# Working through binder swaps against a bacterial ATPase

The target is a bacterial ATPase, possibly just one domain of it.

Target sequence: MKLVVVGNEEECLGFSLAGVEGLVVEEESMFIERMQQLFNDKEVGVIAVADRYFSLFSDRFSGVVKQRAIPAVVFIPSMDGTHHQSSLKEYLASILGIQL

Starting binder, a 92-residue minibinder: SLNIVELYQKIQEILIKILKKNKKALRELKRIEKKAEEDGDDEEAEEEAKKVVKKAKKENAKDKKLLKELVEALDKAKGPDFREKLKKALLR

Predicted complex (target, then binder):
């Protein structure tokens, strides 16, 4: 299974320098469409999402990740300095419906 | 061996390391592009950019390999007991 990065053009270019596949997303409607595509792709095991999209992801896909173990979703810092962070452990606990 | 939480953490750490390491290469690619616009020498800029990319790929080779191994390990851990394993690791 493969890992795909979802981020802006600069972030995806940076990951391509390490041979990491990226899907470029520049606006919210595109983010929703690309994430739906990735959740339907059997070859995708991990999605790495720029954390500028954390709130949108939580609003639209939290139900999906609570029901599915695959794909795994992780958040990475956005390069544009935008930050919306939860700890990784808090995120993982939330998809299981448990508290720290 | 790494539990499921540690696999997520390590994957995230490597992705962050790759992102930070490649910021220098991205800044250099932008400098090359700007110089080409000023000088009008697209062939020289293309050759210089290829060298930056080749160097960055060499510098990322170990992290790329480790990332692949961690993703495969996480994929193997996603069997029918994945949620119970994740819960056990979080509560430990």
């Amino acid at each position: 299974m493969k890992l795909v990065v979802v981020g802006n053009e600069e972030e995806c270019l940076g990951f391509s320098l390490a041979g990491v596949e990226g899907l470029v997303v520049e606006e919210e409607s595109m983010f929703i469409e690309r994430m739906q595509q990735l959740f339907n792709d059997k070859e995708v095991g991990v999605i790495a999402v720029a954390d500028r999209y954390f709130s949108l992801f939580s609003d639209r896909f939290s139900g999906v990740v609570k029901q599915r173990a695959i794909p795994a979703v992780v958040f990475i810092p956005s390069m544009d300095g935008t930050h919306h962070q939860s700890s990784l452990k808090e995120y993982l606990a939330s998809i299981l419906g448990i508290q720290l | 061996s790494l539990n499921i939480v540690e696999l997520y953490q390590k994957i995230q750490e490597i992705l962050i390391k790759i992102l930070k390491k490649n910021k220098k290469a991205l800044r250099e690619l932008k400098r090359i592009e700007k110089k080409a616009e000023e000088d009008g020498d697209d062939e020289e800029a293309e050759e210089e950019a290829k060298k930056v990319v080749k160097k960055a790929k060499k510098e990322n080779a170990k992290d790329k390999k480790l990332l692949k191994e961690l993703v495969e390990a996480l994929d193997k851990a996603k069997g029918p007991d994945f949620r119970e394993k994740l819960k056990k690791a979080l509560l430990r």

All structures here are models, and whether a swap helps, hurts or leaves binding alone was also judged by computation, not measured at the bench.

## Trial 1: K30R

The starting design is the first parent. Its K30, on helix 1, forms a salt bridge with the target's E10. The swap to arginine keeps the positive charge but changes the shape of the group carrying it.

Predicted affinity for the target following K30R, with the parent as reference, is maintained. The parent stays as it is. R30 has no steady contact with the target in the model, so this salt bridge is probably not something the design depends on heavily.

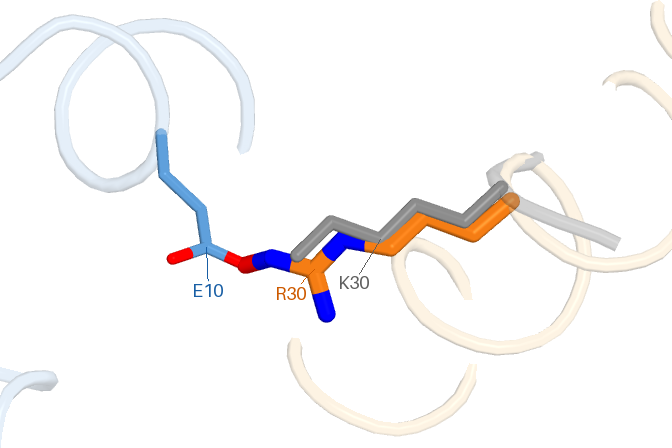
Close-up of K30R, with the old side chain in gray, the new one in orange and the target's E10 in blue. Here and below, any dashes link polar atoms that lie close in one sampled model; the text follows the consensus of the predictions, so the two can differ.

## Trial 2: L26N/K78W/L86V

Three swaps arrive together. L26, on helix 1, packs against the target's E10, L13, G14 and M79. K78, in the loop before helix 3, hydrogen-bonds to the backbone of G45 and touches I70. L86, on helix 3, sits against L92 and L96.

Next to the parent, the L26N/K78W/L86V variant is predicted to bind the target much worse, so none of the three is kept. N26 hydrogen-bonds to the backbone of E10 but keeps only L13 as a packing partner. W78 lies along A69, I70 and A72, and V86 holds both leucines. A polar side chain in a greasy spot is a plausible culprit, but the trial can't separate the three.

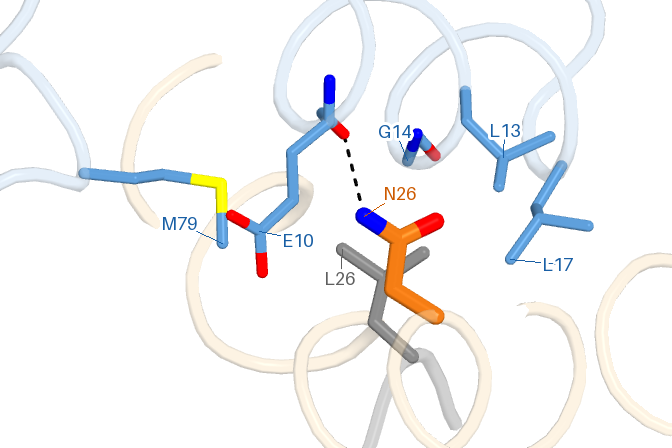
Close-up of L26N, with the target's E10, L13, G14, L17 and M79.

## Trial 3: F82D

F82 is at the start of helix 3, where its ring rests on the target's A69. Aspartate replaces that ring with a small, negatively charged group.

Upon F82D, the complex with the target is predicted to form less readily. The parent keeps F82. D82 still touches A69, so the contact survives in name. The likely problem is character: a charged group gains little from sitting against alanine, while an aromatic ring suits it.

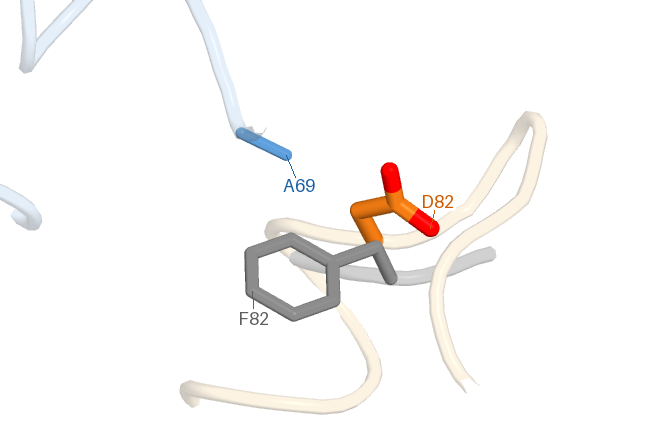
Close-up of F82D, with the target's A69.

## Trial 4: K78M

Back to the loop, this time with one swap. K78 hydrogen-bonds to the backbone of the target's G45 and packs on I70. Methionine gives up the charge and that hydrogen bond, but stays long and flexible.

Binding with K78M is predicted to improve, and M78 becomes part of the parent. It now packs on both A69 and I70. The gain probably comes from matching an uncharged side chain to an uncharged patch, which outweighs the lost hydrogen bond.

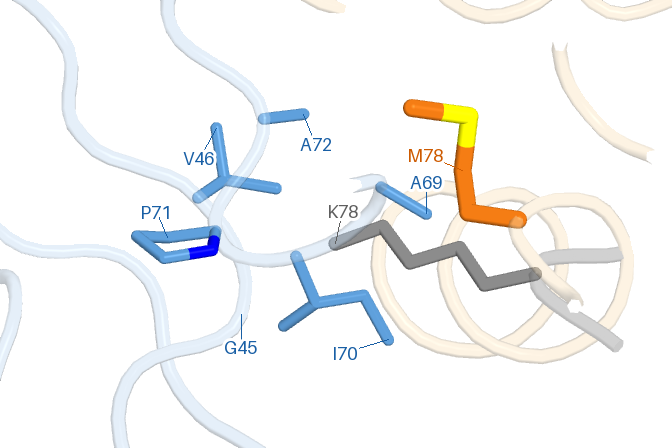
Close-up of K78M, with the target's G45, V46, A69, I70, P71 and A72.

## Trial 5: I16T

I16, on helix 1, packs on the target's P77. Threonine is also branched, but smaller and partly polar.

Against the parent, the I16T variant ties on predicted affinity, and the parent keeps I16. T16 still packs on P77. This looks like a light contact that a smaller side chain can cover.

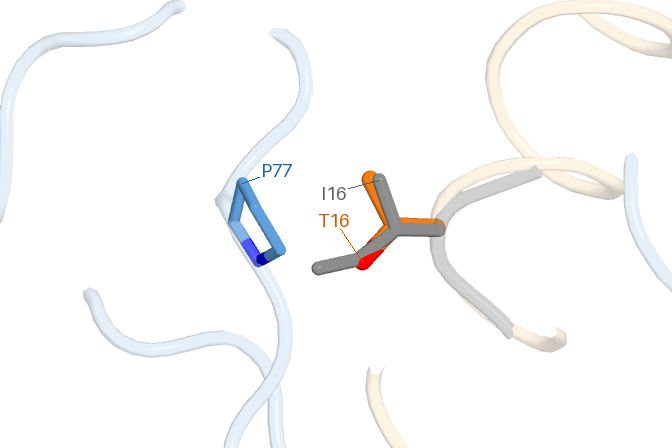
Close-up of I16T, with the target's P77.

## Trial 6: Y8L/L26V/K35E

All three swaps are on helix 1. Y8 packs on the target's A72, V74, L88 and L92. L26 packs on L13, G14, L17 and M79. K35 has no steady contact with the target.

Scoring Y8L/L26V/K35E suggests better binding to the target, and all three swaps join M78 in the parent. L8 keeps only A72, V26 packs on E10, L13 and M79, and E35 still touches nothing steadily. Nearby, K30 moves its salt bridge from E10 to E9. The contacts don't explain the gain, since position 8 actually loses partners, and the credit can't be divided among the three.

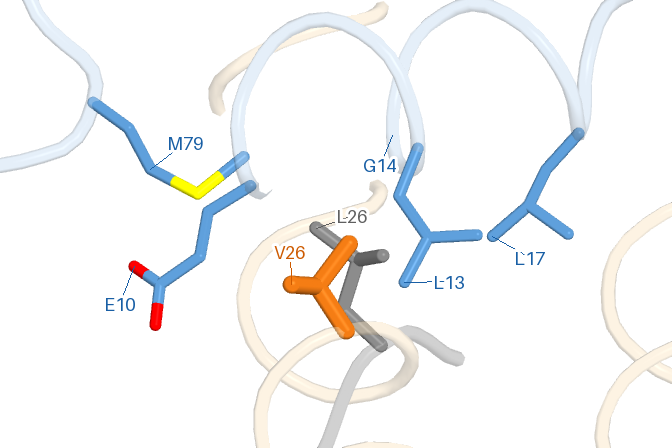
Close-up of L26V, with the target's E10, L13, G14, L17 and M79.

## Trial 7: N22L/L90V/L91F

N22, on helix 1, hydrogen-bonds to the backbone of the target's G14 and packs on G14 and L17. On helix 3, L90 packs on K89 and L92, and L91 on I98.

Predicted affinity following N22L/L90V/L91F, measured against the parent, decreases. All three swaps are dropped. L22 still packs on G14 and L17 but has lost the hydrogen bond. V90 shifts to A93 and I98, with its own backbone hydrogen-bonding to K89, and F91 stays on I98. The missing hydrogen bond is one candidate, though this trial alone can't single it out.

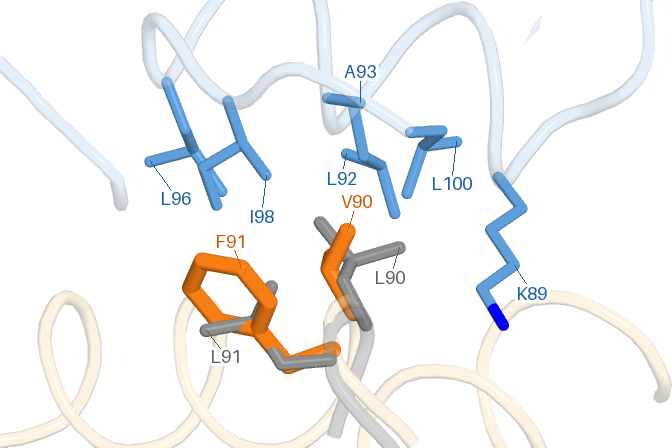
Close-up of L90V and L91F, with the target's K89, L92, A93, L96, I98 and L100.

## Trial 8: L15W

L15 is in the middle of helix 1, packing on the target's L3 and F15. Tryptophan is also largely hydrophobic, but far bulkier.

Next to the parent, the L15W variant is predicted to bind the target worse, so L15 stays. Oddly, W15 reaches more of the target: L3, F15, V46, A48, V74 and I76. More contact doesn't mean better binding here. The large ring system may be a strain to accommodate, but the contacts themselves don't show why it loses.

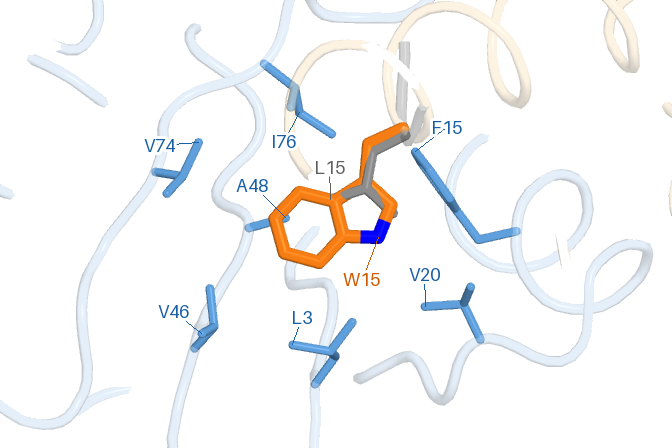
Close-up of L15W, with the target's L3, F15, V20, V46, A48, V74 and I76.

## Trial 9: L8F/L15E/L67P

L8 packs on the target's A72, and L15 on L3 and F15. L67, on helix 2, only grazes L3 and V20.

Upon L8F/L15E/L67P, the complex is predicted to form far less readily, and the parent is unchanged. F8 turns toward V74, Y91, L92 and I95, E15 sits against F15 and I76, and P67 meets A18. N22 also loses its hydrogen bond to G14. A negative charge among hydrophobic residues and a proline within a helix are both plausible causes, and they can't be told apart here.

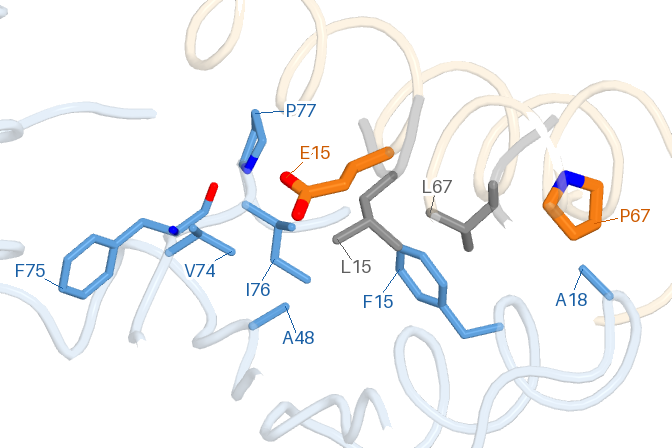
Close-up of L15E and L67P, with the target's F15, A18, A48, V74, F75, I76 and P77.

## Trial 10: I11Q/L15Q/D75P

I11, on helix 1, makes slight contact with the target's L3. L15 packs on L3 and F15, and D75, near the end of helix 2, packs on M1.

Binding with I11Q/L15Q/D75P is predicted to worsen, so the parent carries on without them. Q11 packs on V46, Q15 on L3, F15 and I76, and P75 on M1 and I70. Meanwhile, M78 lets go of M1 and G45. Polar glutamines facing a hydrophobic surface may be part of the cost, but the blame is shared.

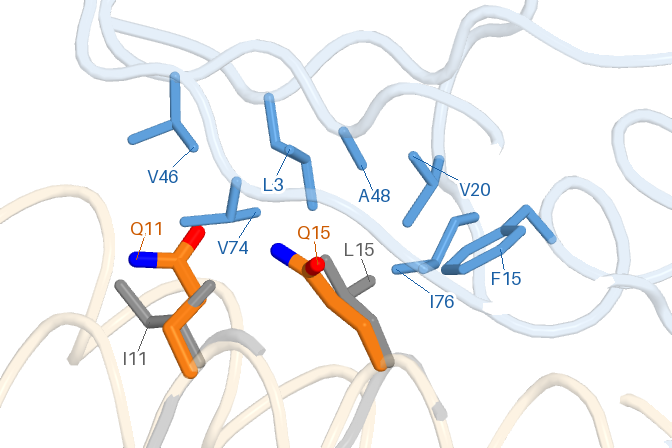
Close-up of L15Q and I11Q, with the target's L3, F15, V20, V46, A48, V74 and I76.

## Trial 11: L19M

L19, on helix 1, packs on the target's E11, F15 and M79. Methionine is similarly hydrophobic, but unbranched and more flexible.

Against the parent, the L19M variant ties on predicted affinity, and L19 remains. M19 keeps F15 and M79, leaves E11, and picks up P77 and S78. The two side chains are probably alike enough in size and polarity to stand in for each other.

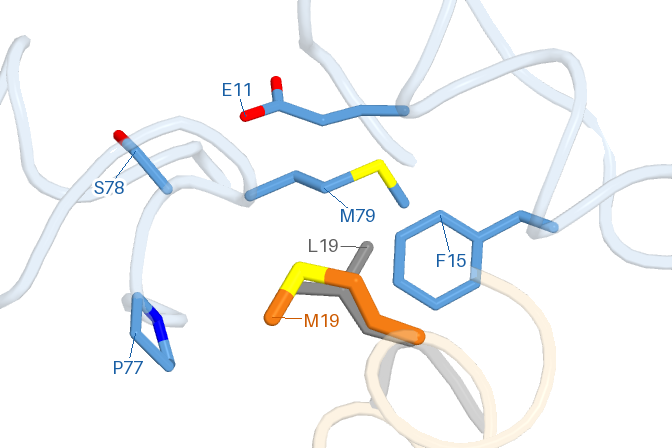
Close-up of L19M, with the target's E11, F15, P77, S78 and M79.

## Trial 12: Q9E

Q9, on helix 1, packs on the target's L88. Glutamate is nearly the same size but negatively charged.

Scoring Q9E suggests unchanged binding to the target, and the parent keeps Q9. E9 touches both L88 and K89. Opposite charges near each other ought to be favorable, but any benefit is too small to show in the prediction.

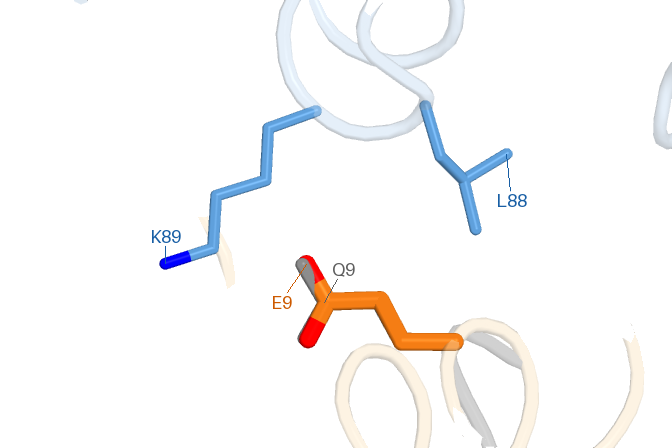
Close-up of Q9E, with the target's L88 and K89.

## Trial 13: I18V

I18, on helix 1, packs on the target's F15 and A18. Valine trims it slightly and stays hydrophobic.

Predicted affinity following I18V, relative to the parent, is maintained, and I18 stays. V18 touches the same two residues, so the small loss of bulk seems to be tolerated.

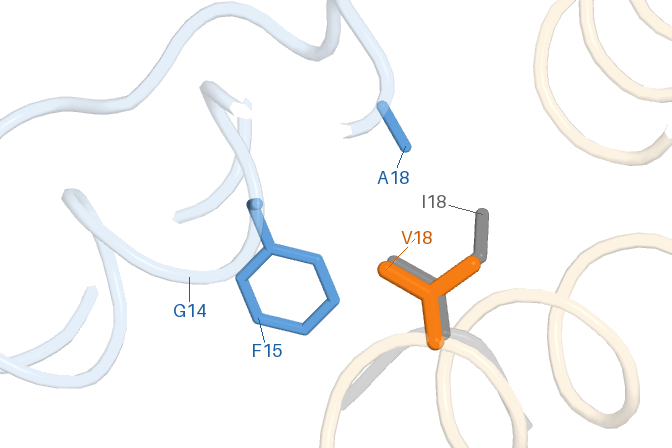
Close-up of I18V, with the target's G14, F15 and A18.

## Trial 14: L15W/L19V/A56V

L15 packs on the target's L3 and F15, and L19 on E11, F15 and M79. A56, on helix 2, packs on L17.

Next to the parent, the L15W/L19V/A56V variant is predicted to bind the target far worse, and nothing is carried forward. The model doesn't settle on a dependable placement for this binder, so there are no new contacts worth reading. L15W already lost on its own, though less severely. What the other two add can't be divided between them.

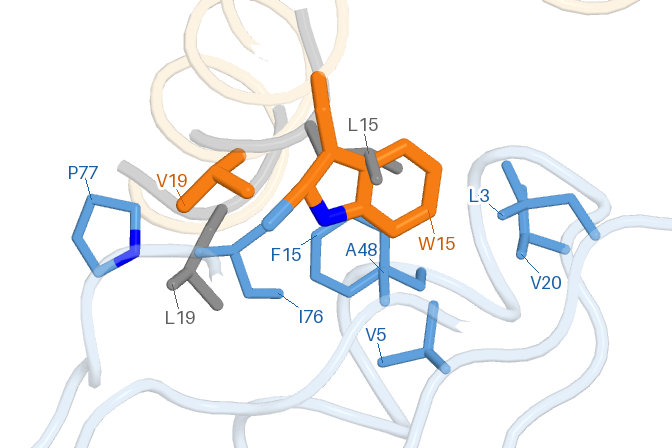
Close-up of L15W and L19V, with the target's L3, V5, F15, V20, A48, I76 and P77.

## Trial 15: A56S/L67V/D75Y

All three swaps are on helix 2. A56 packs on the target's L17, L67 grazes L3 and V20, and D75 packs on M1.

Upon A56S/L67V/D75Y, the complex is predicted to form as readily as before, so the parent stands. S56 keeps L17, V67 packs on V20, and Y75 keeps M1. With the main partners retained, this stretch of helix 2 looks forgiving of modest changes, at least in this combination.

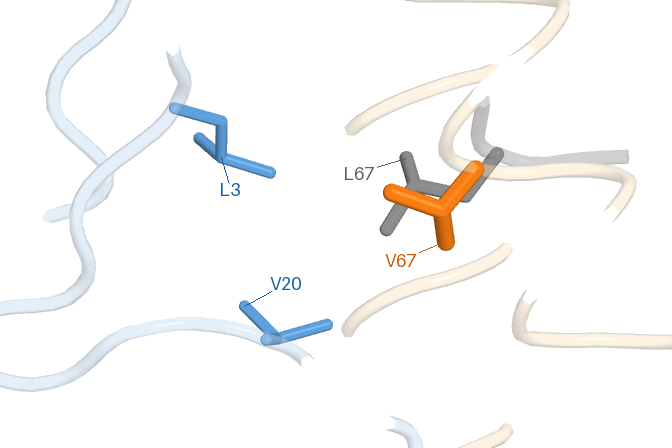
Close-up of L67V, with the target's L3 and V20.

## Trial 16: N22L

Here N22L is tested alone. N22 hydrogen-bonds to the backbone of the target's G14 and packs on G14 and L17.

Binding with N22L is predicted to worsen, and N22 stays. L22 packs on the same two residues without the hydrogen bond. Leucine's side chain can't form one, which is the likeliest reason for the loss.

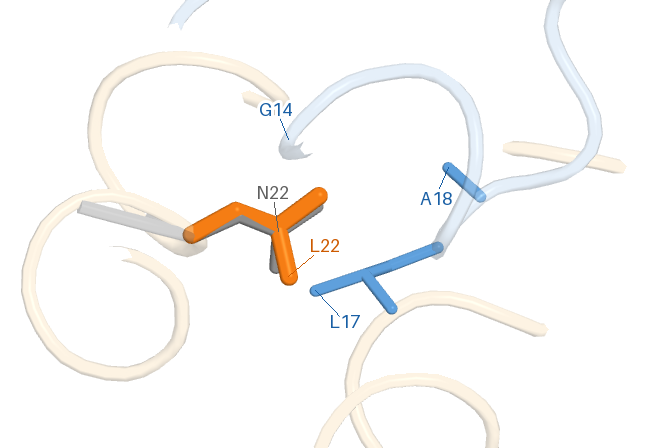
Close-up of N22L, with the target's G14, L17 and A18.

## Trial 17: Q9E/L19W/N60T

Q9 packs on the target's L88, and L19 on E11, F15 and M79. N60, on helix 2, packs on L17 and A18.

Against the parent, the Q9E/L19W/N60T variant loses on predicted affinity, and all three swaps are set aside. E9 again touches L88 and K89. W19 spreads over E10, E11, G14, F15 and M79, while T60 barely reaches L17 and A18. Q9E tied alone, so suspicion falls on the bulky W19, the shorter T60, or both.

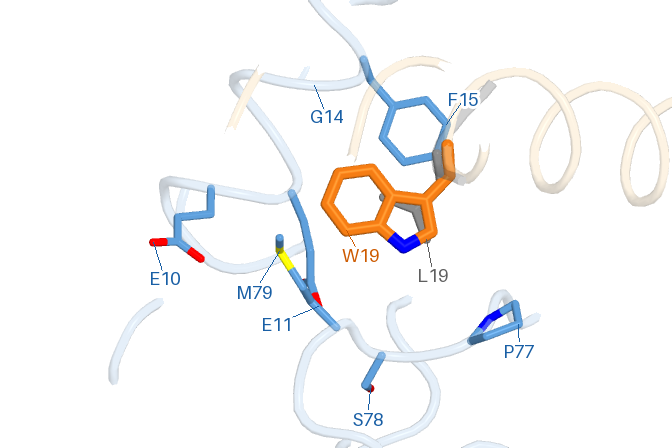
Close-up of L19W, with the target's E10, E11, G14, F15, P77, S78 and M79.

## Trial 18: L29M

L29, on helix 1, packs on the target's L13. Methionine keeps the hydrophobic character in a more flexible form.

Scoring L29M suggests unchanged binding to the target, and the parent keeps L29. M29 still packs on L13, so either side chain seems able to do the job.

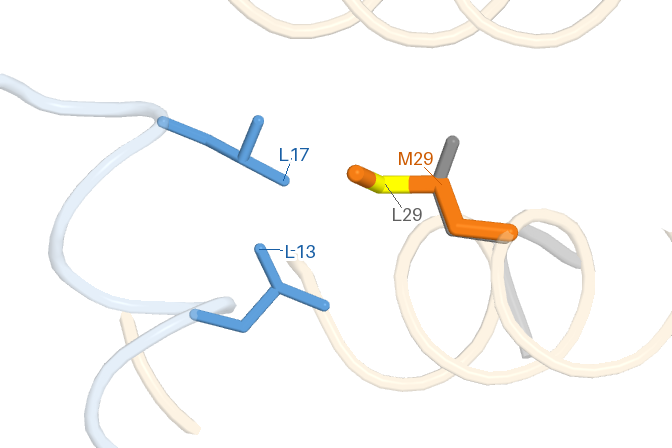
Close-up of L29M, with the target's L13 and L17.

## The best design

The overall best is the parent from trial 6, which carries K78M/Y8L/L26V/K35E. It is predicted to bind better than the starting design.

Best sequence: SLNIVELLQKIQEILIKILKKNKKAVRELKRIEKEAEEDGDDEEAEEEAKKVVKKAKKENAKDKKLLKELVEALDKAMGPDFREKLKKALLR

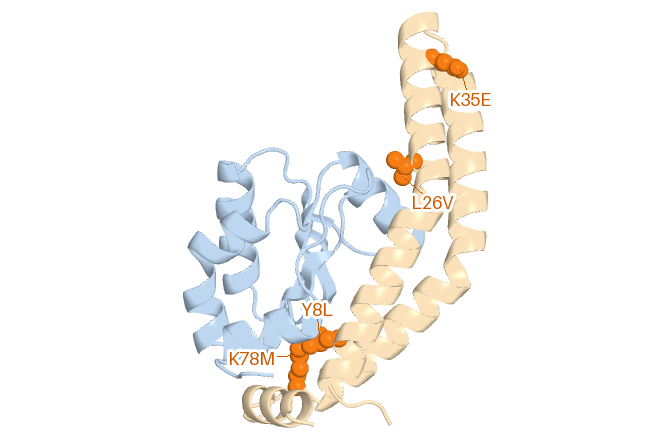
The whole final complex, with the target in pale blue, the binder in pale orange and the side chains that differ from the start as orange spheres.

## What this target seems to want

Helix 1 carries much of the modelled interface, and the predictions favor keeping its target-facing side hydrophobic and moderate in size. Position 15 is the strictest: leucine outlasts tryptophan on its own, and glutamate, glutamine and tryptophan all sit in losing combinations. Position 19 accepts leucine or methionine, while valine and tryptophan appear only in losing groups. Positions 16, 18 and 29 tolerate close substitutes. At 26, valine is in a winning group and asparagine in a losing one, which hints at a hydrophobic preference without proving it.

Position 22 is the polar exception. Keep asparagine, whose side chain hydrogen-bonds to the backbone of the target's G14; leucine loses there both alone and in company.

Around the target's A69 and I70, the predictions favor methionine at 78 over lysine, and phenylalanine at 82 over aspartate. Helix 2 tolerates some modest changes, but proline at 67 or 75 appears only in losing combinations and is best avoided.

Charge swaps at the edges matter less: K30R and Q9E both leave predicted binding unchanged. And don't chase contact for its own sake, because W15 touches more of the target and still loses.